The binder covers a mostly helical surface of an Hpt domain-containing protein from Rhizobiaceae, where a hydrophobic patch lies among polar and charged side chains.

Target sequence: MPAYAIAFNRPETECRMTSAERPIDFDHLARQTMGQKDLEAEVLRLFLRQARDCVRSIHASQGKDRVGIAHTLKGSARGIGAFNVADQAARLEEMPDDAERVEALCEAVVAVENFLLRLSR

Starting minibinder, 92 residues: LREEIRALIARIERLLRENGIMLELLNLVIGQFSMPEKGYFEPYSSSEEDAEAELREEYEAQVRVLKRMLKNVKAQIRANRAASGLPPPPNQ

Here is the predicted structure of the unmutated complex.
């Protein structure tokens, strides 16, 4: 065992990139924006507006219409590094009428919104 | 504004393709541009004037972001060429 292994506390180290605590991969976002913080803020605001609209559209639609909306949200989420949102959108894309997957996607979007509100304090 | 967004997307996509650069962030604007015009962007708009103003602001925000992305892509191309000793590309 390496001498510094005790300092890591393996369970917490293995969870260092959990979607619940860090719903945005900021290393990814910084690469996409060349580290420009004002651009990061603007694209995150655009994403939240789009994500809310997508969720609303998903609730108002079914079947193939949901697949298209989920596909769009998946791409947008990957663009900013919201990978749990992208994963839940992909799952909904596969089973568009599954109510649990709709709820999971909504929860992922709320997690991003709440995280960003905490940062703006 | 839709014509400007379309033109900016096309310029960025061309630069990315010609220079082998990946920019996943562009999907954010492509996705929003491809959605139905009035889809579910605004849950509340009681007048045609308010709805049009909200749509215009959405397009203006997209234009601002696209112009920043274009500037960044051009900077990345210049940096890549400088690292390789190549001359800078023509301004597009």
């Amino acid at each position: 065992m390496p001498a510094y292994a005790i300092a890591f506390n393996r369970p917490e180290t293995e969870c260092r990139m959990t979607s619940a605590e860090r719903p945005i991969d900021f290393d990814h976002l910084a690469r996409q924006t060349m580290g420009q913080k004002d651009l990061e803020a603007e694209v995150l605001r655009l994403f939240l507006r789009q994500a809310r609209d997508c969720v609303r559209s998903i609730h108002a639609s079914q079947g193939k219409d949901r697949v298209g909306i989920a596909h769009t949200l998946k791409g947008s989420a990957r663009g900013i590094g919201a990978f749990n949102v992208a994963d839940q959108a992909a799952r909904l894309e596969e089973m568009p009428d599954d109510a649990e997957r709709v709820e999971a996607l909504c929860e992922a979007v709320v997690a991003v919104e709440n995280f960003l509100l905490r940062l703006s304090r | 504004l839709r014509e400007e967004i379309r033109a900016l997307i096309a310029r960025i996509e061309r630069l990315l393709r010609e220079n082998g650069i990946m920019l996943e962030l562009l999907n954010l604007v492509i996705g929003q541009f491809s959605m139905p015009e009035k889809g579910y962007f605004e849950p509340y708009s009681s007048s045609e004037e308010d709805a049009e103003a909200e749509l215009r602001e959405e397009y203006e925000a997209q234009v601002r972001v696209l112009k920043r992305m274009l500037k960044n892509v051009k900077a990345q191309i210049r940096a890549n060429r400088a690292a390789s000793g190549l001359p800078p590309p023509p301004n597009q």

The target's Leu39, Val43, Leu46 and Phe47 form the patch. The binder meets it with its second and third helices, while the loop between them passes target Asp53. All structures here are computed, and every gain, loss or tie in binding is a prediction rather than a measurement. Each variant is made from the current lead, the best design so far, which at first is the starting design. Residues belong to the binder unless assigned to the target.

The first variant makes the loop changes Tyr40Arg and Glu42His. Tyr40 rests against target Asp53, which Glu42 only grazes. The predicted effect on binding is strongly negative. No reliable bound arrangement emerges, so there are no new contacts to explain the loss.

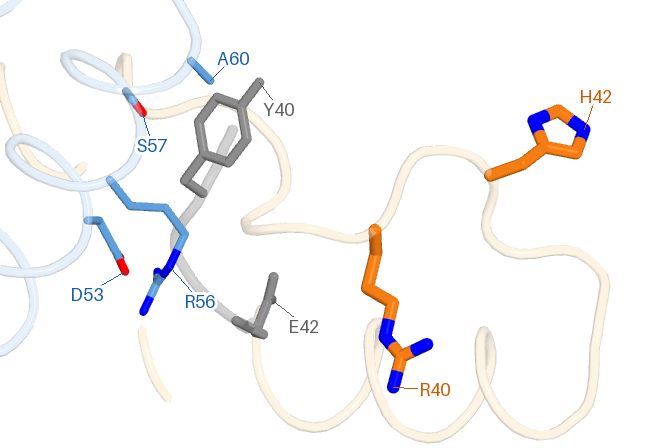
Tyr40Arg and Glu42His are overlaid on the earlier pose near target Asp53, Arg56 and Ser57, with old side chains gray, new ones orange and target residues blue. Throughout, dashed lines are the polar contacts of just the one model drawn; a bond that most other predictions lack is treated as absent in the text.

Asn27Ser alters a second-helix residue lying against target Gly75, and Asn72Asp a third-helix residue that touches target Met34 and hydrogen-bonds to target Gln36. Predicted binding moves sharply downward, and the binder's placement becomes uncertain. Aspartate cannot donate a hydrogen bond as asparagine does, which may matter, but either change could be responsible.

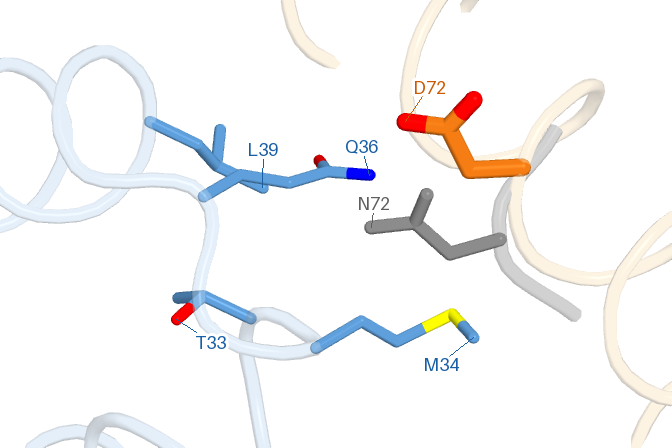
Asn72Asp is overlaid on the earlier pose beside target Met34 and Gln36.

Pro43Phe, Glu58Asp and Arg68Tyr come next. Pro43, in the loop, has no consistent partner. On the third helix, Glu58 sits near the similarly charged target Asp53, and Arg68 engages the target's Gln36, Asp38 and Leu39. The variant is expected to grip about as firmly as the current lead and is not kept. Phe43 touches target Arg56 and Asp58 pairs with target Arg49, while Tyr68 retains only the contact with target Leu39. Gains and losses may cancel.

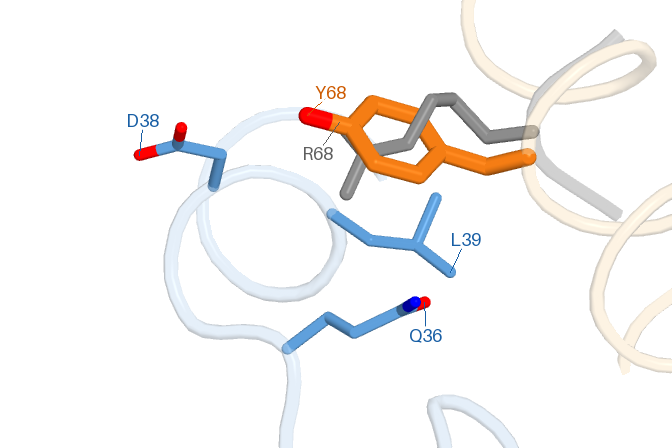
Arg68Tyr is shown with target Gln36, Asp38 and Leu39.

Glu24Arg replaces a second-helix residue that hydrogen-bonds to target His28 and, through the backbone, to target Gln32. Val65Thr replaces a third-helix residue seated on the hydrophobic patch. Once both are introduced, the design becomes a much weaker binder in prediction, with no dependable pose. Charge reversal and a hydroxyl on a nonpolar surface are both plausible costs.

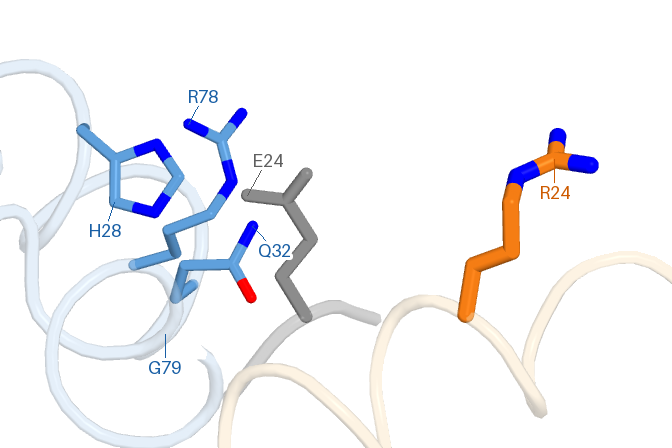
Glu24Arg is overlaid on the earlier pose near target His28, Gln32 and Arg78.

Glu24Tyr changes the same glutamate, alongside Gly31Thr and Phe41His, where the old residues merely brush target Thr72 and Asp53, respectively. Together they greatly weaken predicted binding. The complex is too uncertain to supply a reason, although threonine may need room that glycine does not.

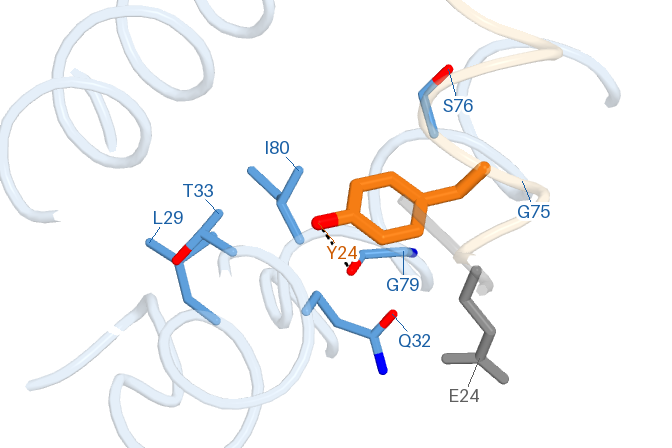
Glu24Tyr is shown with target Leu29, Gln32 and Gly79.

Leu23Phe and Glu24Leu alter neighbors that both contact target Gln32, while Glu42Tyr alters the loop near target Asp53. The set is predicted to be highly detrimental to binding, and no convincing pose results. Leucine cannot reproduce glutamate's hydrogen bond to target His28, which may contribute.

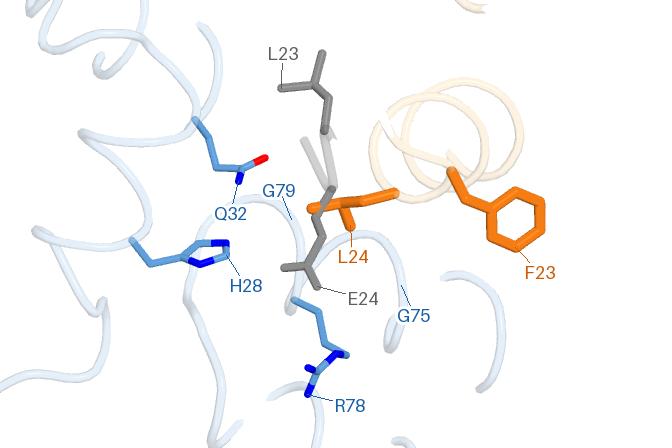
Glu24Leu and Leu23Phe are overlaid on the earlier pose near target His28 and Gln32.

The next variant combines Leu28Tyr, Arg64Val and Val65Lys. Leu28, on the second helix, nestles against the target's Val43, Leu46 and Phe47; Val65 shares that patch, and Arg64 forms a salt bridge with target Glu42. The computed effect on binding is strongly negative, leaving the pose unresolved. The set removes a charged partner and brings polar groups to the patch, either of which could be costly.

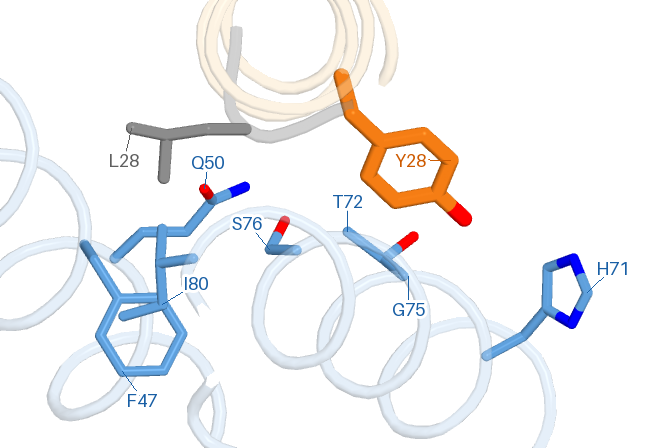
Leu28Tyr is shown with target Phe47, Gln50 and Ser76.

Gln32Ser shortens a second-helix residue that lies against and hydrogen-bonds to target Gln50. Glu58Tyr removes the negative charge near target Asp53. Predicted binding moves sharply upward, and this variant becomes the current lead. Ser32 keeps the hydrogen bond and touches target Leu46, while Tyr58 lies against target Leu46 and Arg49. Trading repulsion for aromatic packing probably helps, and serine may allow a closer fit, though their shares cannot be separated. Elsewhere, Glu24 gains a salt bridge to target Arg78 and Leu28 reaches target Ser76.

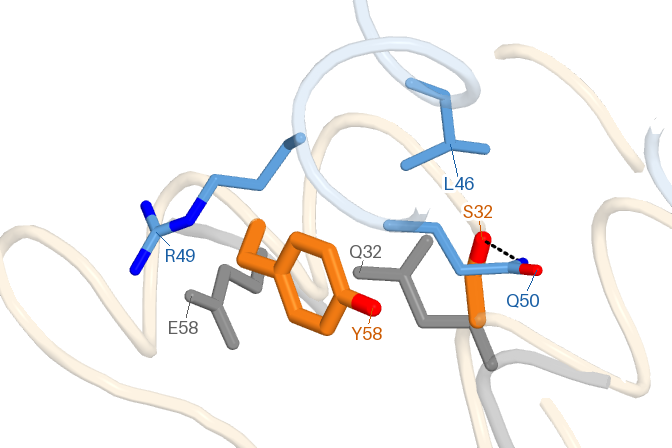
Gln32Ser and Glu58Tyr are shown with target Leu46, Arg49 and Gln50.

Glu24Arg, Leu28Tyr and Tyr40Trp are made on this background, where Glu24 pairs with target Arg78, Leu28 covers the patch, and Tyr40 touches target Ser57 and Ile69. The resulting binder is expected to grip far less firmly and cannot be placed reliably. Repulsion from target Arg78 and crowding by the larger rings are possible causes.

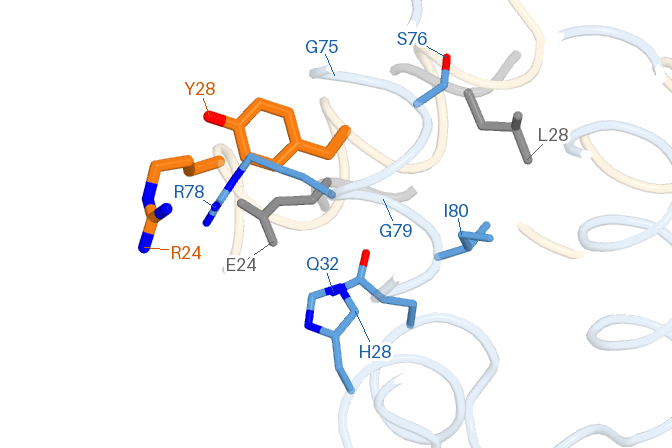
Leu28Tyr and Glu24Arg are overlaid on the earlier pose near target Ser76, Arg78 and Ile80.

Glu24Lys and Tyr40Arg revisit two of those positions, joined by Glu42Asp. Glu42 now has a salt bridge to target Arg56 and backbone hydrogen bonds to target Arg49 and Arg52. With these changes, the design becomes a much weaker binder in the model. Lys24 keeps the backbone bond to target Gln32 but loses the salt bridge, and neither Arg40 nor Asp42 holds a lasting contact. Loosening both ends of the interface probably explains the decline.

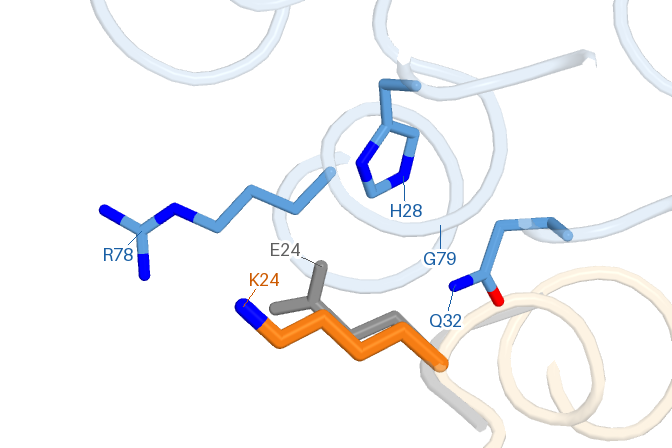
Glu24Lys is shown with target His28, Gln32 and Arg78.

Glu42Lys reverses the charge facing target Arg56, and Val65Met lengthens a side chain touching target Leu39 and Val43. The pair has essentially no effect on predicted binding, so the current lead stays. Lys42 lies along the target's Asp53, Arg56 and Ser57 and still makes backbone hydrogen bonds, while Met65 meets the target's Glu42, Val43 and Leu46. This packing may offset the lost salt bridges to target Arg56 and Arg78.

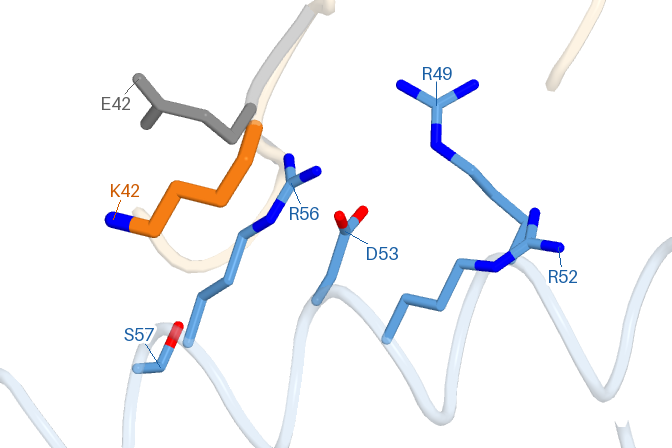
Glu42Lys is shown with target Asp53, Arg56 and Ser57.

Leu28Phe enlarges the leucine on the patch, and Glu42Asp shortens the partner of target Arg56. The combination is expected to be very detrimental to binding. Phe28 keeps the packing and adds target Ile80, but the backbone hydrogen bond to target Gln50 disappears. Asp42 keeps its salt bridge but loses the backbone bond to target Arg52. Even conservative changes can apparently disturb the backbone's fit.

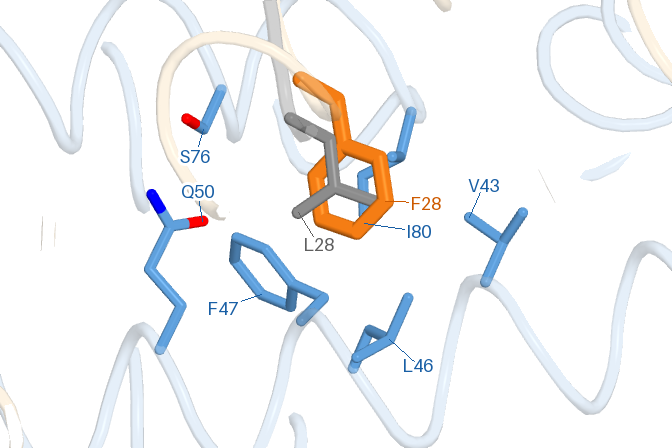
Leu28Phe is shown with target Val43, Leu46, Phe47 and Ile80.

Ser32Gln restores the original residue beside target Gln50 and Leu46, while Tyr58Gln removes the ring on target Leu46 and Arg49. The modelled effect on binding is strongly negative. Gln32 still hydrogen-bonds to target Gln50 and Gln58 touches target Arg49, but neither covers target Leu46. Since position 58 remains neutral, removing its original charge seems insufficient to explain the earlier gain.

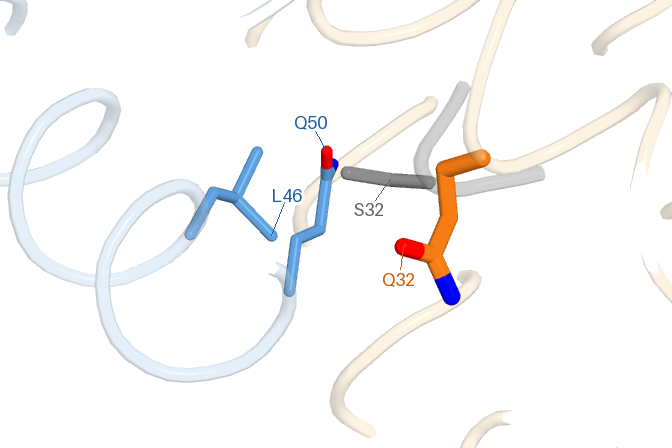
Ser32Gln is shown with target Leu46 and Gln50.

Leu25Tyr, Phe41Met and Tyr58Lys follow. Leu25 contacts target Gln32 and Val43, and both Phe41 and Tyr58 lean on target Arg49. Computed binding falls steeply, with no trustworthy pose. Tyrosine may be too bulky at position 25, and lysine would bring a positive charge toward the target's arginine.

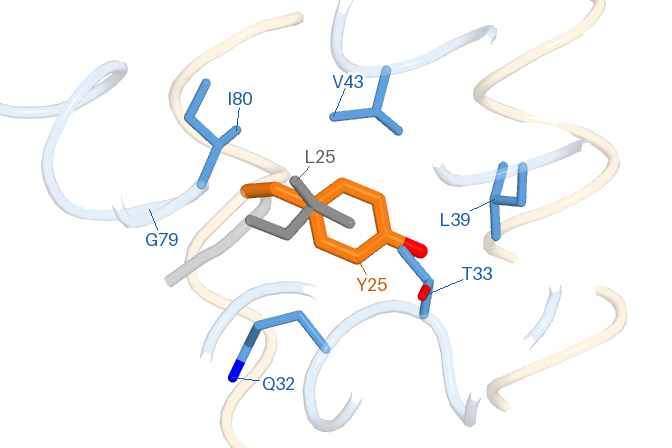
Leu25Tyr is shown with target Gln32, Leu39 and Val43.

Pro36Ile, at a second-helix position without a regular target partner, accompanies Tyr40Arg and Glu42His. Tyr40 touches target Ser57 and Ile69, and Glu42 engages the target's Arg49, Arg52 and Arg56. The changes improve predicted binding, and all three pass into the current lead. Arg40 preserves the packing and adds a salt bridge to target Asp65. His42 gives up the salt bridge to target Arg56 but adds hydrogen bonds to target Ser57 and, through the backbone, target Asp53. Ile36 remains without a steady partner.

The same loop pair fares badly in the starting design, so context matters. Replacing proline may free the backbone, or Ser32 and Tyr58 may position the loop differently.

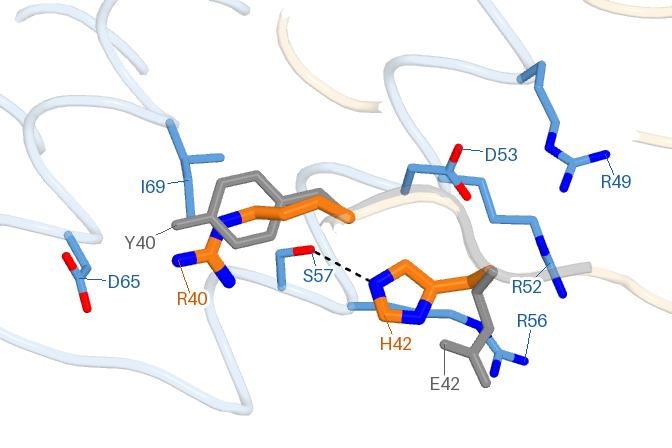
Glu42His and Tyr40Arg are shown with target Asp53, Ser57, Asp65 and Ile69.

Ser32Thr adds a methyl group to the partner of target Gln50, and Glu54Gly removes a third-helix side chain paired with target Arg49. The design becomes a much weaker predicted binder. Thr32 keeps its hydrogen bond, but Gly54 hardly reaches the arginine, and His42 loses backbone bonds to target Arg49 and Arg52. The missing salt bridge and glycine's tendency to loosen helices are plausible causes, although threonine may contribute.

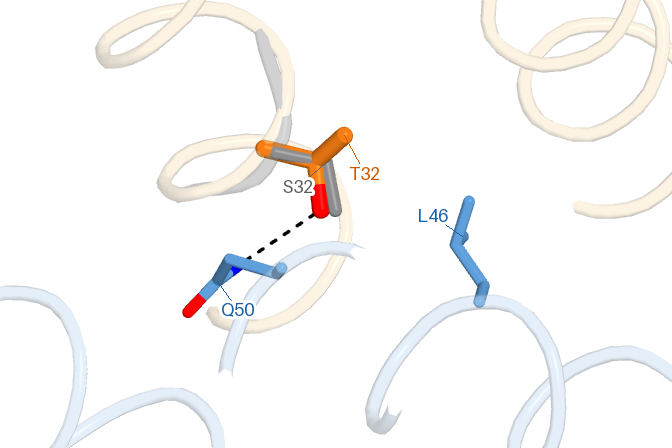
Ser32Thr is shown with target Leu46 and Gln50.

Leu25Gly, Leu28Lys and Tyr58Trp all replace residues touching the hydrophobic patch. They yield a binder expected to grip far less firmly than the current lead. The binder shifts, with Gly25 and Lys28 only skimming the target, although Trp58 still rests on target Leu46 and Arg49. Losing both leucines probably unseats the second helix.

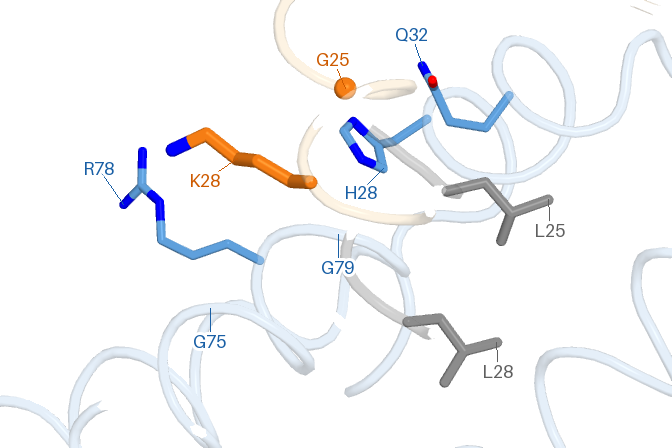
Leu28Lys and Leu25Gly are shown near target His28, Gln32 and Gly75, with the old binder overlaid on the new pose.

Leu28Asn, His42Met and Glu54Asp change, respectively, a leucine on the patch, the partner of target Ser57 and the salt bridge to target Arg49. They are predicted to be strongly detrimental to binding and are not kept. Asn28 makes hydrogen bonds but no longer packs against target Val43 and Leu46. Met42 loses the bond to target Ser57, and Arg40 its pairing with target Asp65, while Asp54 retains its salt bridge. New polar contacts seem unable to repay the lost packing and loop contacts.

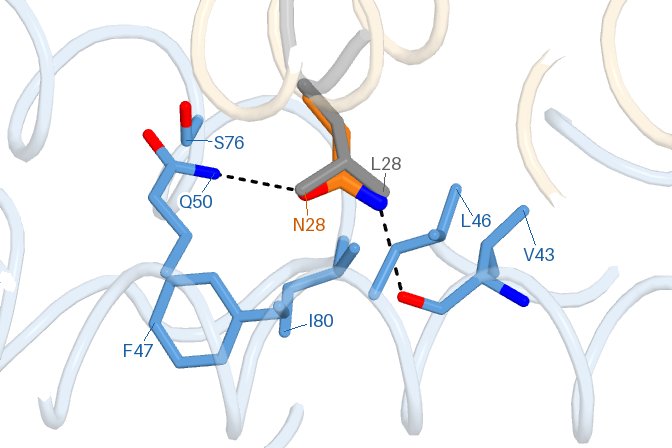
Leu28Asn is shown with target Val43, Leu46, Phe47 and Gln50.

The best design overall carries Gln32Ser, Pro36Ile, Tyr40Arg, Glu42His and Glu58Tyr. It is predicted to bind far better than the starting design, with a confidently modelled interface.

Final sequence: LREEIRALIARIERLLRENGIMLELLNLVIGSFSMIEKGRFHPYSSSEEDAEAELREYYEAQVRVLKRMLKNVKAQIRANRAASGLPPPPNQ

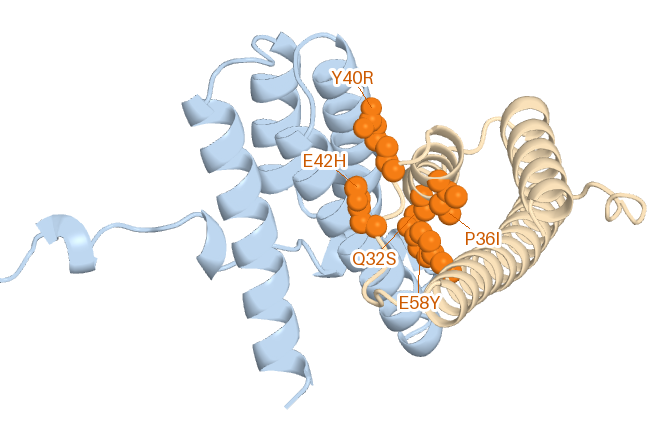
The final complex is shown with the target pale blue, the binder pale orange and the side chains that differ from the start as orange spheres.

The predictions favor a nonpolar center on the target's Leu39, Val43, Leu46 and Phe47, made of leucines at binder positions 25 and 28 and a hydrophobic side chain such as valine at 65. Beside it, they favor a small hydrogen-bonding serine at 32, facing target Gln50, together with tyrosine at 58 over target Leu46 and Arg49.

Around that center, the favored design matches charges: Glu54 meets target Arg49, Arg64 meets target Glu42, and Arg68 meets target Asp38. Glu24, Asn27 and Asn72 supply hydrogen bonds. In the loop, Arg40 and His42 reach target Asp65 and Ser57, but their benefit appears only alongside Ser32, Ile36 and Tyr58.

The predictions argue against aromatic or polar replacements for Leu28, any of the tested replacements for Glu24 or Leu25, polar side chains at 65, and glycine at 54. Because every variant combines changes, these cautions describe patterns across variants rather than the isolated cost of any one side chain.